Student: The target is bacterioferritin from Pseudomonadota, possibly just one domain: MKGDVKIINYLNKLLGNELVAINQYFLHARMFKNWGLMRLNDVEYHESIDEMKHADKYIERILFFRRNPQLTGFRQTGDW

The starting binder is a nanobody, numbered sequentially along its chain: QVQLQESGGGLVQAGGSLRLSCTVSGRTDGYHVSGWFRQAAGKGREFVAAMWWYYDDTYHTDSVKGRFTISKDSAKNTMYLQMNSLKPEDTAVYYCAHGSVGTVSGNSIAEDNWGQGTQVTVSS

The two are predicted to dock like this:
């Protein structure tokens, strides 16, 4: 199960970064809106949504490897 | 609670350069954006540039792209605006701004703060 832990831990770090980015983009968008910068608000808001889609893919991959630990590559050097 | 102090304005000839500084003291945790706005005599305040403190993302209005660069020194809590190739239409009072909606953690207060402004005058 070492391969599962290593790749899942790596994906968890990436997911954490995406969750921070979601918050950054969303809150910056709303400050831009407060300042009347509606184009920047729209751009930053959609970036937040895009980061949410990235987080979604990391979550799916993490759950996939939890169900299929033999595919993490540490299971006796399998080819994936 | 956040206090902003601008400096670096002045009189400069067209084609010249100036560097504005804004010290942002009293920053707390949170997702902060800072930037520069300017206001020419008899006109509304307009956006110039903005940046994030925790990432390297920057934004510049189109009329200053390639001439102005916003940057930061996080250790000094200082934001900069490097202004090159200055034109008479850049003449304005420049304001630094700092904002936060408040908190992801619940420990920050919402902020919308503006400096007192620094005059930039570009002559021919």
């Amino acid at each position: 199960m070492k391969g599962d832990v290593k790749i899942i831990n790596y994906l968890n770090k990436l997911l954490g970064n995406e969750l921070v980015a979601i918050n950054q983009y969303f809150l910056h968008a709303r400050m831009f809106k407060n300042w009347g910068l509606m184009r920047l608000n729209d751009v930053e808001y959609h970036e937040s949504i895009d980061e949410m889609k990235h987080a979604d893919k990391y979550i799916e991959r993490i759950l996939f490897f939890r169900r299929n630990p033999q595919l993490t590559g540490f299971r006796q050097t399998g080819d994936w | 609670q956040v206090q902003l102090q601008e400096s670096g304005g002045g009189l400069v000839q067209a084609g010249g350069s100036l560097r504005l500084s804004c010290t942002v003291s009293g920053r707390t945790d949170g997702y902060h954006v800072s930037g520069w706005f300017r206001q020419a005599a008899g006109k509304g305040r307009e956006f110039v540039a903005a940046m994030w403190w925790y990432y390297d993302d920057t934004y510049h209005t189109d009329s200053v792209k390639g001439r102005f660069t916003i940057s930061k020194d996080s250790a000094k809590n200082t934001m900069y605006l490097q202004m090159n190739s200055l034109k008479p239409e850049d003449t304005a009072v420049y304001y630094c701004a700092h904002g936060s909606v408040g908190t992801v953690s619940g420990n920050s207060i919402a902020e919308d703060n503006w400096g007192q402004g620094t005059q930039v005058t570009v002559s021919s």

Where do they meet?

Tutor: On a mostly helical face of the target, where L27, M31, F32, W35, L37 and L40 offer hydrophobic surface beside Q24, Y25, H28, N34 and E44. All structures and outcomes here are computed, with each swap judged by how a prediction model rates the interface. Each variant is compared with the parent sequence, the best design so far.

Student: Take A50L, H98A and D112T together. The binder's A50 rests on target F32, H98 grazes target W35, and D112 hydrogen-bonds to target N34 and W35.

Tutor: The calculation disfavors this variant and finds no reliable pose. Crowding at 50 or disrupted hydrogen bonds at 112 could be responsible.

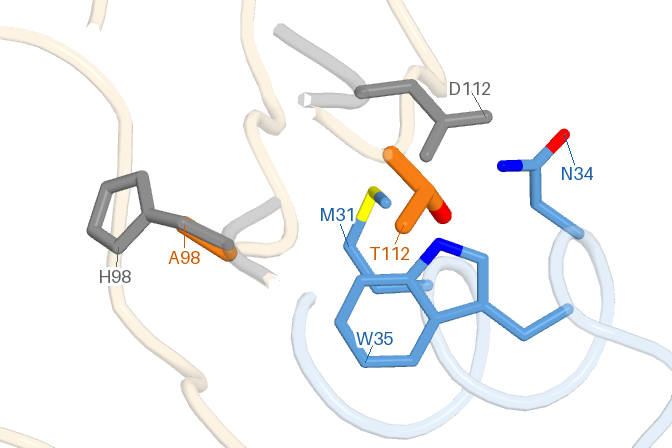
D112T and H98A are overlaid on the parent pose near target M31, N34 and W35, with old side chains gray, new ones orange and target residues blue. Dashes in these pictures mark polar contacts in a single prediction; the text counts only contacts that most of the models share.

Student: What about Y59R? This CDR2 tyrosine lies against target F32 and L40 and hydrogen-bonds to E44.

Tutor: It is predicted to impair binding, and the placement becomes uncertain. Arginine could pair with glutamate, but probably replaces the ring's hydrophobic packing poorly.

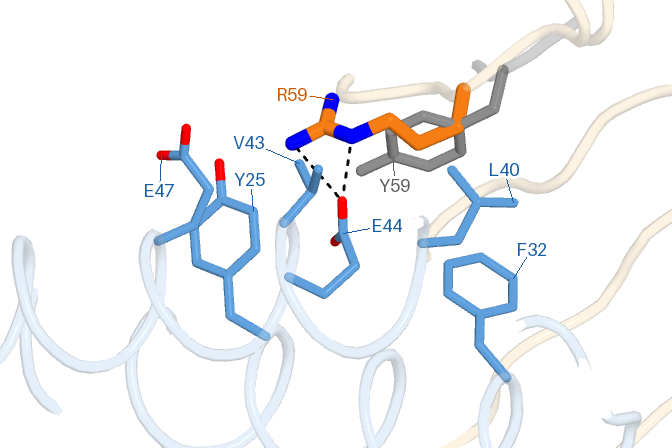
Y59R is shown with target F32, L40 and E44.

Student: And G99P, S100G and D112H in CDR3? G99 and S100 brush target M31, G99 also brushes W35, and D112 bonds to N34 and W35.

Tutor: That is inferior by the score, with no dependable pose. Proline restricts the backbone and glycine loosens it, so loop shape may matter alongside the missing aspartate.

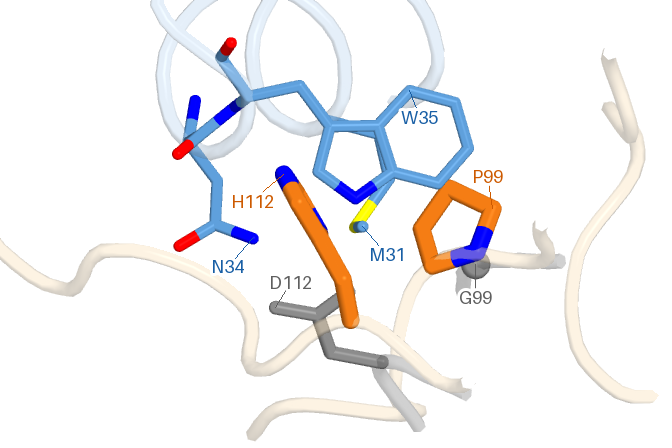
D112H and G99P are overlaid on the parent pose beside target M31, N34 and W35.

Student: How about H32L in CDR1? The histidine makes a backbone hydrogen bond to target H28.

Tutor: It is predicted to improve binding greatly and becomes the parent sequence. Leucine nestles against target L27, H28 and M31, while binder W52 shifts from target Y25 toward F32. A nonpolar side chain apparently suits this greasy stretch of helix.

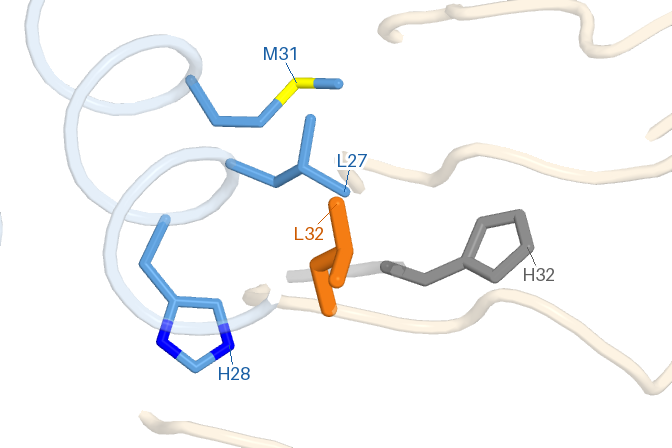
H32L is shown with target L27, H28 and M31.

Student: What does Y59H do? In this parent, the tyrosine contacts target L40.

Tutor: The calculation strongly disfavors it, leaving the pose unresolved. Histidine is smaller and more polar, so it likely covers that leucine less well.

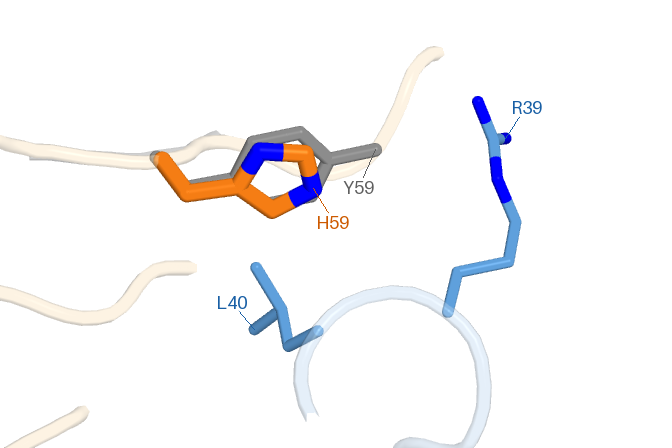
Y59H is shown with target R39 and L40.

Student: Consider L32Y, replacing the leucine against target L27, H28 and M31.

Tutor: It is inferior by the score. Tyrosine makes a backbone hydrogen bond to H28 but gives up leucine's packing, and binder Y55 loses its bond to target Q24. The ring seems a poorer fit.

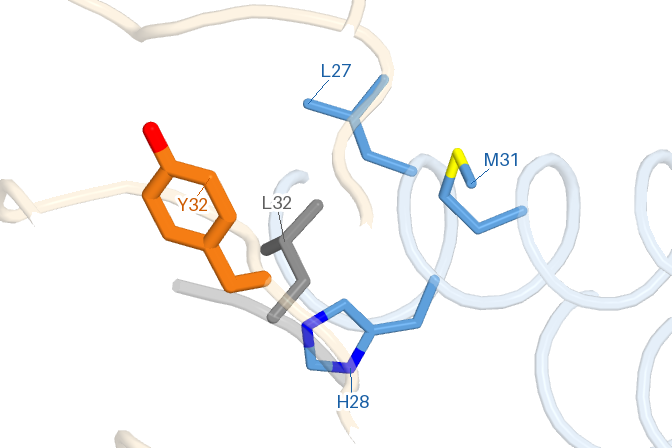
L32Y is shown with target L27, H28 and M31.

Student: And Y54G, where the CDR2 tyrosine only skims target Q24?

Tutor: Predicted binding is severely impaired, and no convincing pose emerges. So light a contact doesn't explain that, though glycine may make the loop too flexible.

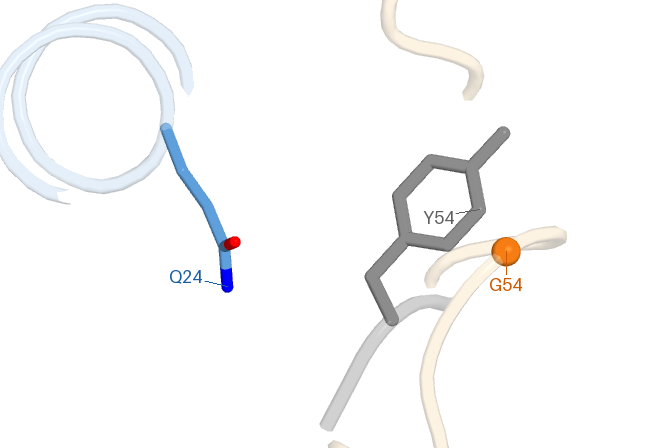
Y54G is shown with target Q24.

Student: What about V33Y? This CDR1 valine sits among target H28, M31, F32 and W35.

Tutor: It is far inferior by the score, with no settled placement. Valine is closely surrounded, so tyrosine is probably too bulky.

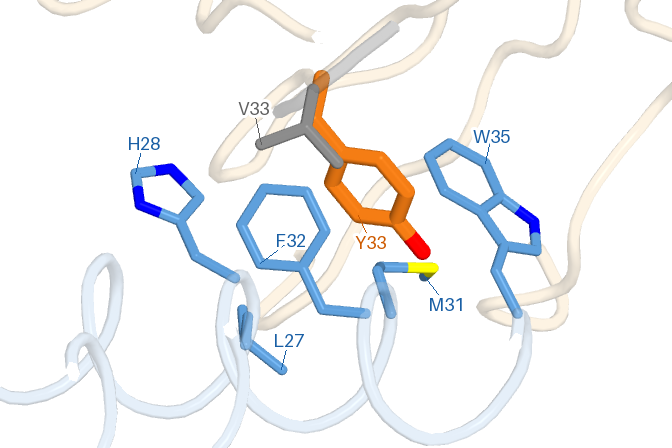
V33Y is overlaid on the parent pose among target H28, M31, F32 and W35.

Student: Suppose V33L, Y59R and D112N come together. V33 occupies that cluster, Y59 meets target L40, and D112 bonds to target N34 and W35 while leaning on W35.

Tutor: The calculation strongly disfavors the combination and cannot place it reliably. Y59R was disfavored alone in the starting design, but the altered shape at 33 or lost charge at 112 could contribute.

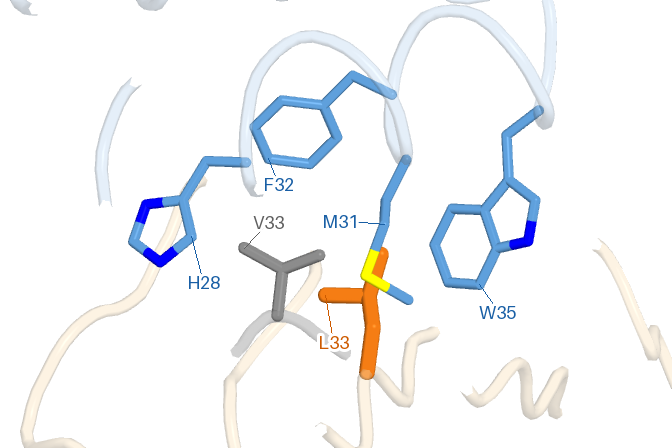
V33L is shown with target H28, M31, F32 and W35.

Student: How does Y54T fare, replacing the tyrosine that skims target Q24?

Tutor: It is predicted to impair binding sharply, again without a trustworthy pose. Since threonine and glycine both fare badly, flexibility alone is an unlikely explanation. The large ring may support the loop.

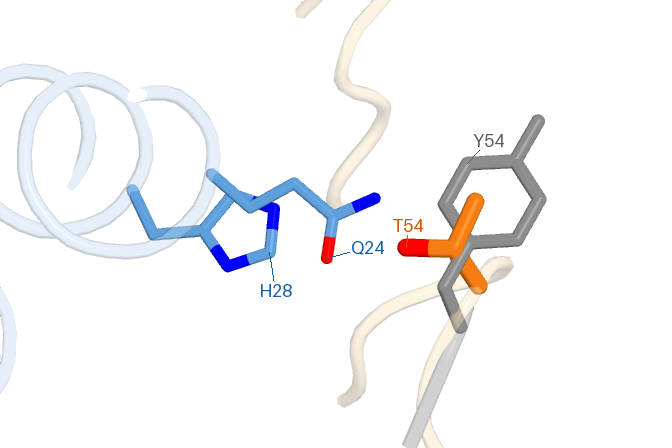
Y54T is shown with target Q24 and H28.

Student: Take L32Q, S34A and Y55F. Binder L32 contacts target L27, H28 and M31, and S34 grazes target W35. Y55 bonds to target Q24 and lies against Y25 and H28.

Tutor: The score puts this far below the parent sequence, and the pose is uncertain. A polar group at 32 may suit the hydrophobic patch poorly, but two hydroxyls disappear too, so the cause stays open.

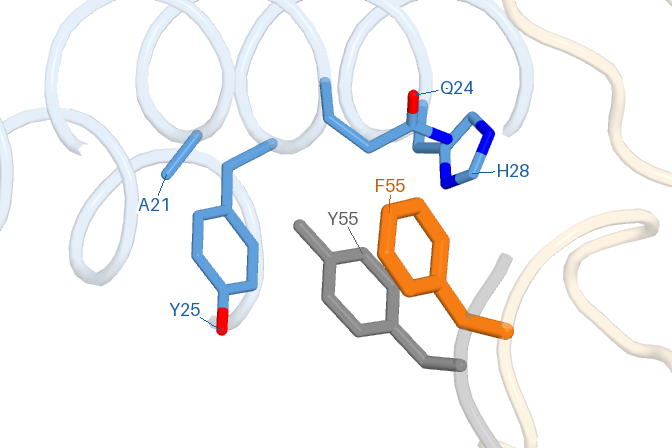
Y55F is shown with target Q24, Y25 and H28.

Student: And H98R, whose CDR3 histidine lightly touches target W35?

Tutor: It is strongly disfavored by the calculation. Arginine still only grazes W35, but binder V33 loses target H28, and binder W52 loses its packing and hydrogen bond with target E44. The damage may be indirect, through a shifted fit.

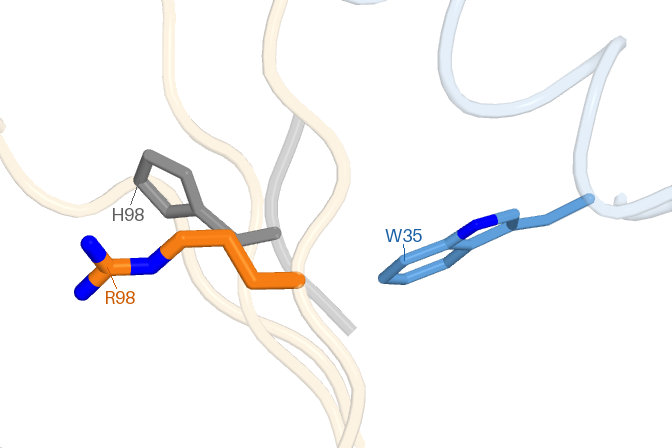
H98R is shown with target W35.

Student: What about Y55Q alone? That tyrosine bonds to target Q24 and rests on Y25 and H28.

Tutor: It is superior by the score and becomes the parent sequence. Glutamine makes only glancing contact with Y25 and H28, so the contacts don't explain the gain.

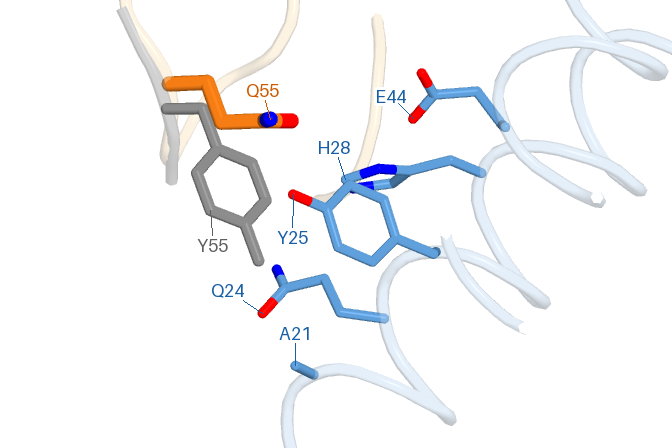
Y55Q is shown with target Q24, Y25 and H28.

Student: Consider L32I, G35D and A97N. Binder L32 meets target L27, H28 and M31, while binder G35 brushes target W35 and A97 sits against it.

Tutor: Together they are predicted to impair binding greatly, with no clear pose. Larger polar residues may crowd the tryptophan, although isoleucine's different branching could also matter.

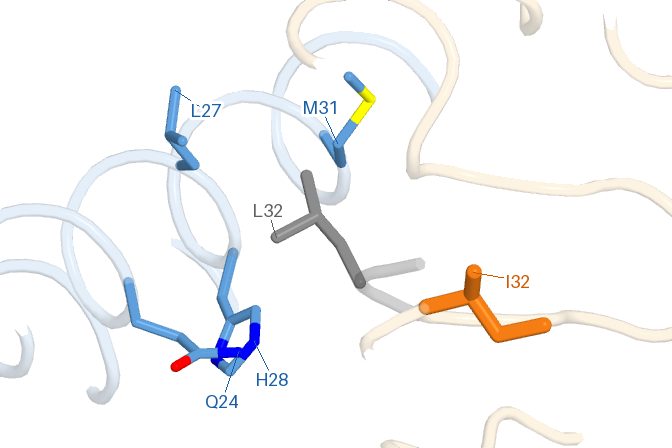
L32I is overlaid on the parent pose near target L27, H28 and M31.

Student: What does L32Y do with Q55 present? Leucine still contacts target L27, H28 and M31.

Tutor: Here it is far inferior by the score. Tyrosine scarcely reaches H28, and binder W52 loses its bond to target E44. Both backgrounds suggest that leucine fits this patch better.

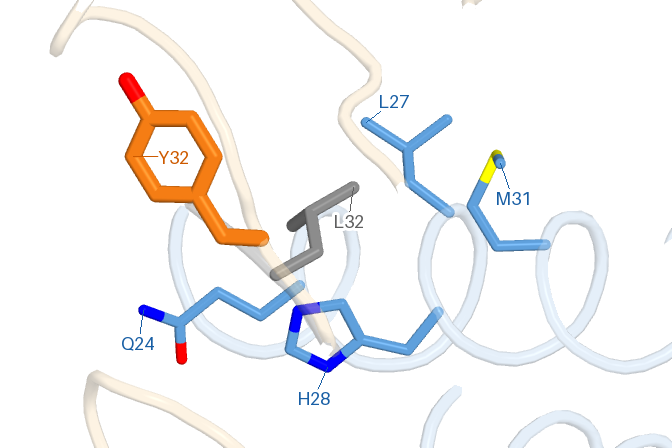
L32Y is shown with target Q24, L27, H28 and M31.

Student: And W52R, D57G and A110M? Binder W52 lies against target H28, F32, L40 and E44, hydrogen-bonding to E44. D57 has no consistent target contact, and A110 grazes target M31.

Tutor: The calculation favors this variant, which becomes the parent sequence. R52 forms a salt bridge with target E44 and lies along Y25 and H28. M110 reaches target L27 and M31, while G57 still makes no steady contact. Binder L32 lets go of M31 and gains a backbone bond to H28. Charge pairing and added hydrophobic cover are plausible reasons, but no swap is isolated.

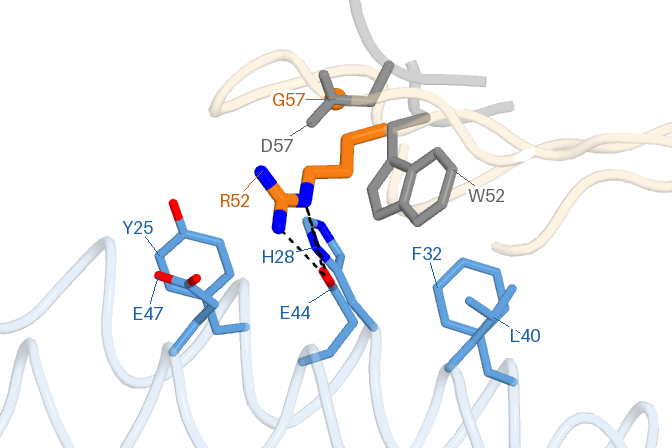
W52R and D57G are shown with target Y25, H28, F32 and E44.

Student: What about V33I, R52K and Q55L? V33 sits among target H28, M31, F32 and W35. R52 pairs with E44 and contacts Y25 and H28, while Q55 now bonds to Q24 and rests on Y25.

Tutor: They are predicted to impair binding, so the parent sequence stays. I33 keeps the same neighbors, and K52 keeps the salt bridge but leaves target Y25. L55 contacts target A21, Q24 and Y25 without the hydrogen bond, and binder Y59 loses target V43. Any of these losses might matter.

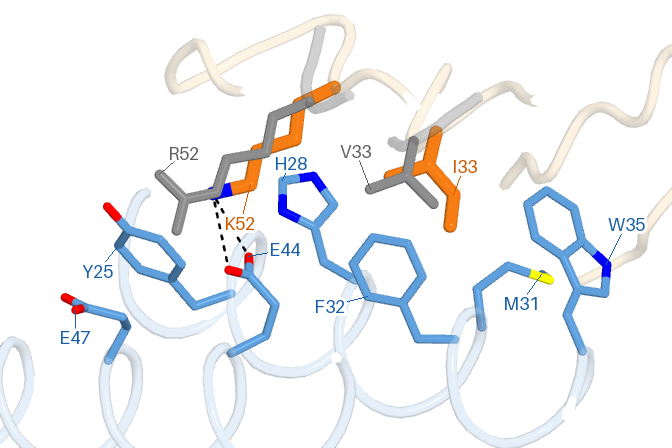
V33I and R52K are shown with target H28, M31, F32, W35 and E44.

Student: Which design comes out best overall?

Tutor: The one carrying H32L, W52R, Y55Q, D57G and A110M, far superior to the start by the score and with a confidently predicted interface: QVQLQESGGGLVQAGGSLRLSCTVSGRTDGYLVSGWFRQAAGKGREFVAAMRWYQDGTYHTDSVKGRFTISKDSAKNTMYLQMNSLKPEDTAVYYCAHGSVGTVSGNSIMEDNWGQGTQVTVSS

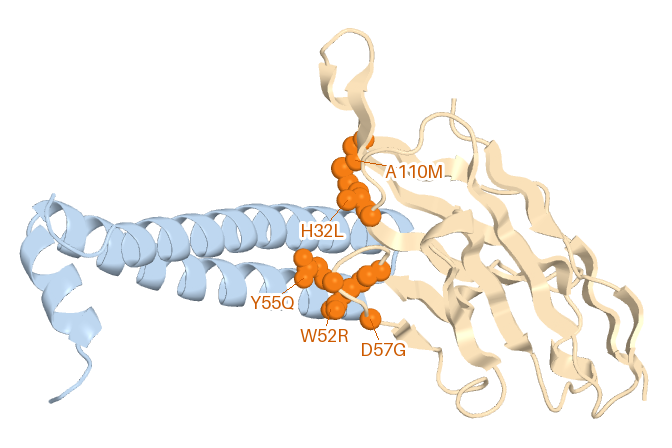
The whole final complex is shown with the target pale blue, the binder pale orange and side chains that differ from the start as orange spheres.

Student: So what does this target want from a binder?

Tutor: The predictions favor close hydrophobic packing with polar partners around it. Target L27, H28, M31 and F32 are covered by a leucine at binder position 32, a compact valine at 33, alanine at 50 and methionine at 110. Target W35 is surrounded by binder V33, F37, A97, W114 and D112, whose aspartate also hydrogen-bonds to target N34 and W35. Binder F37 and F47 cover target L37.

Toward target L40 and E44, the favored design uses Y59 for packing and a hydrogen bond, and a positively charged R52 for the salt bridge. Near target Q24, it keeps tyrosine at 54 and glutamine at 55. Support for R52 and M110 comes only from a combined variant.

The predictions argue against tyrosine at binder positions 32 or 33, arginine or histidine at 59, glycine or threonine at 54, and arginine at 98. Replacing D112 or enlarging G35, A50 or A97 also looks risky, though those swaps appear only alongside others.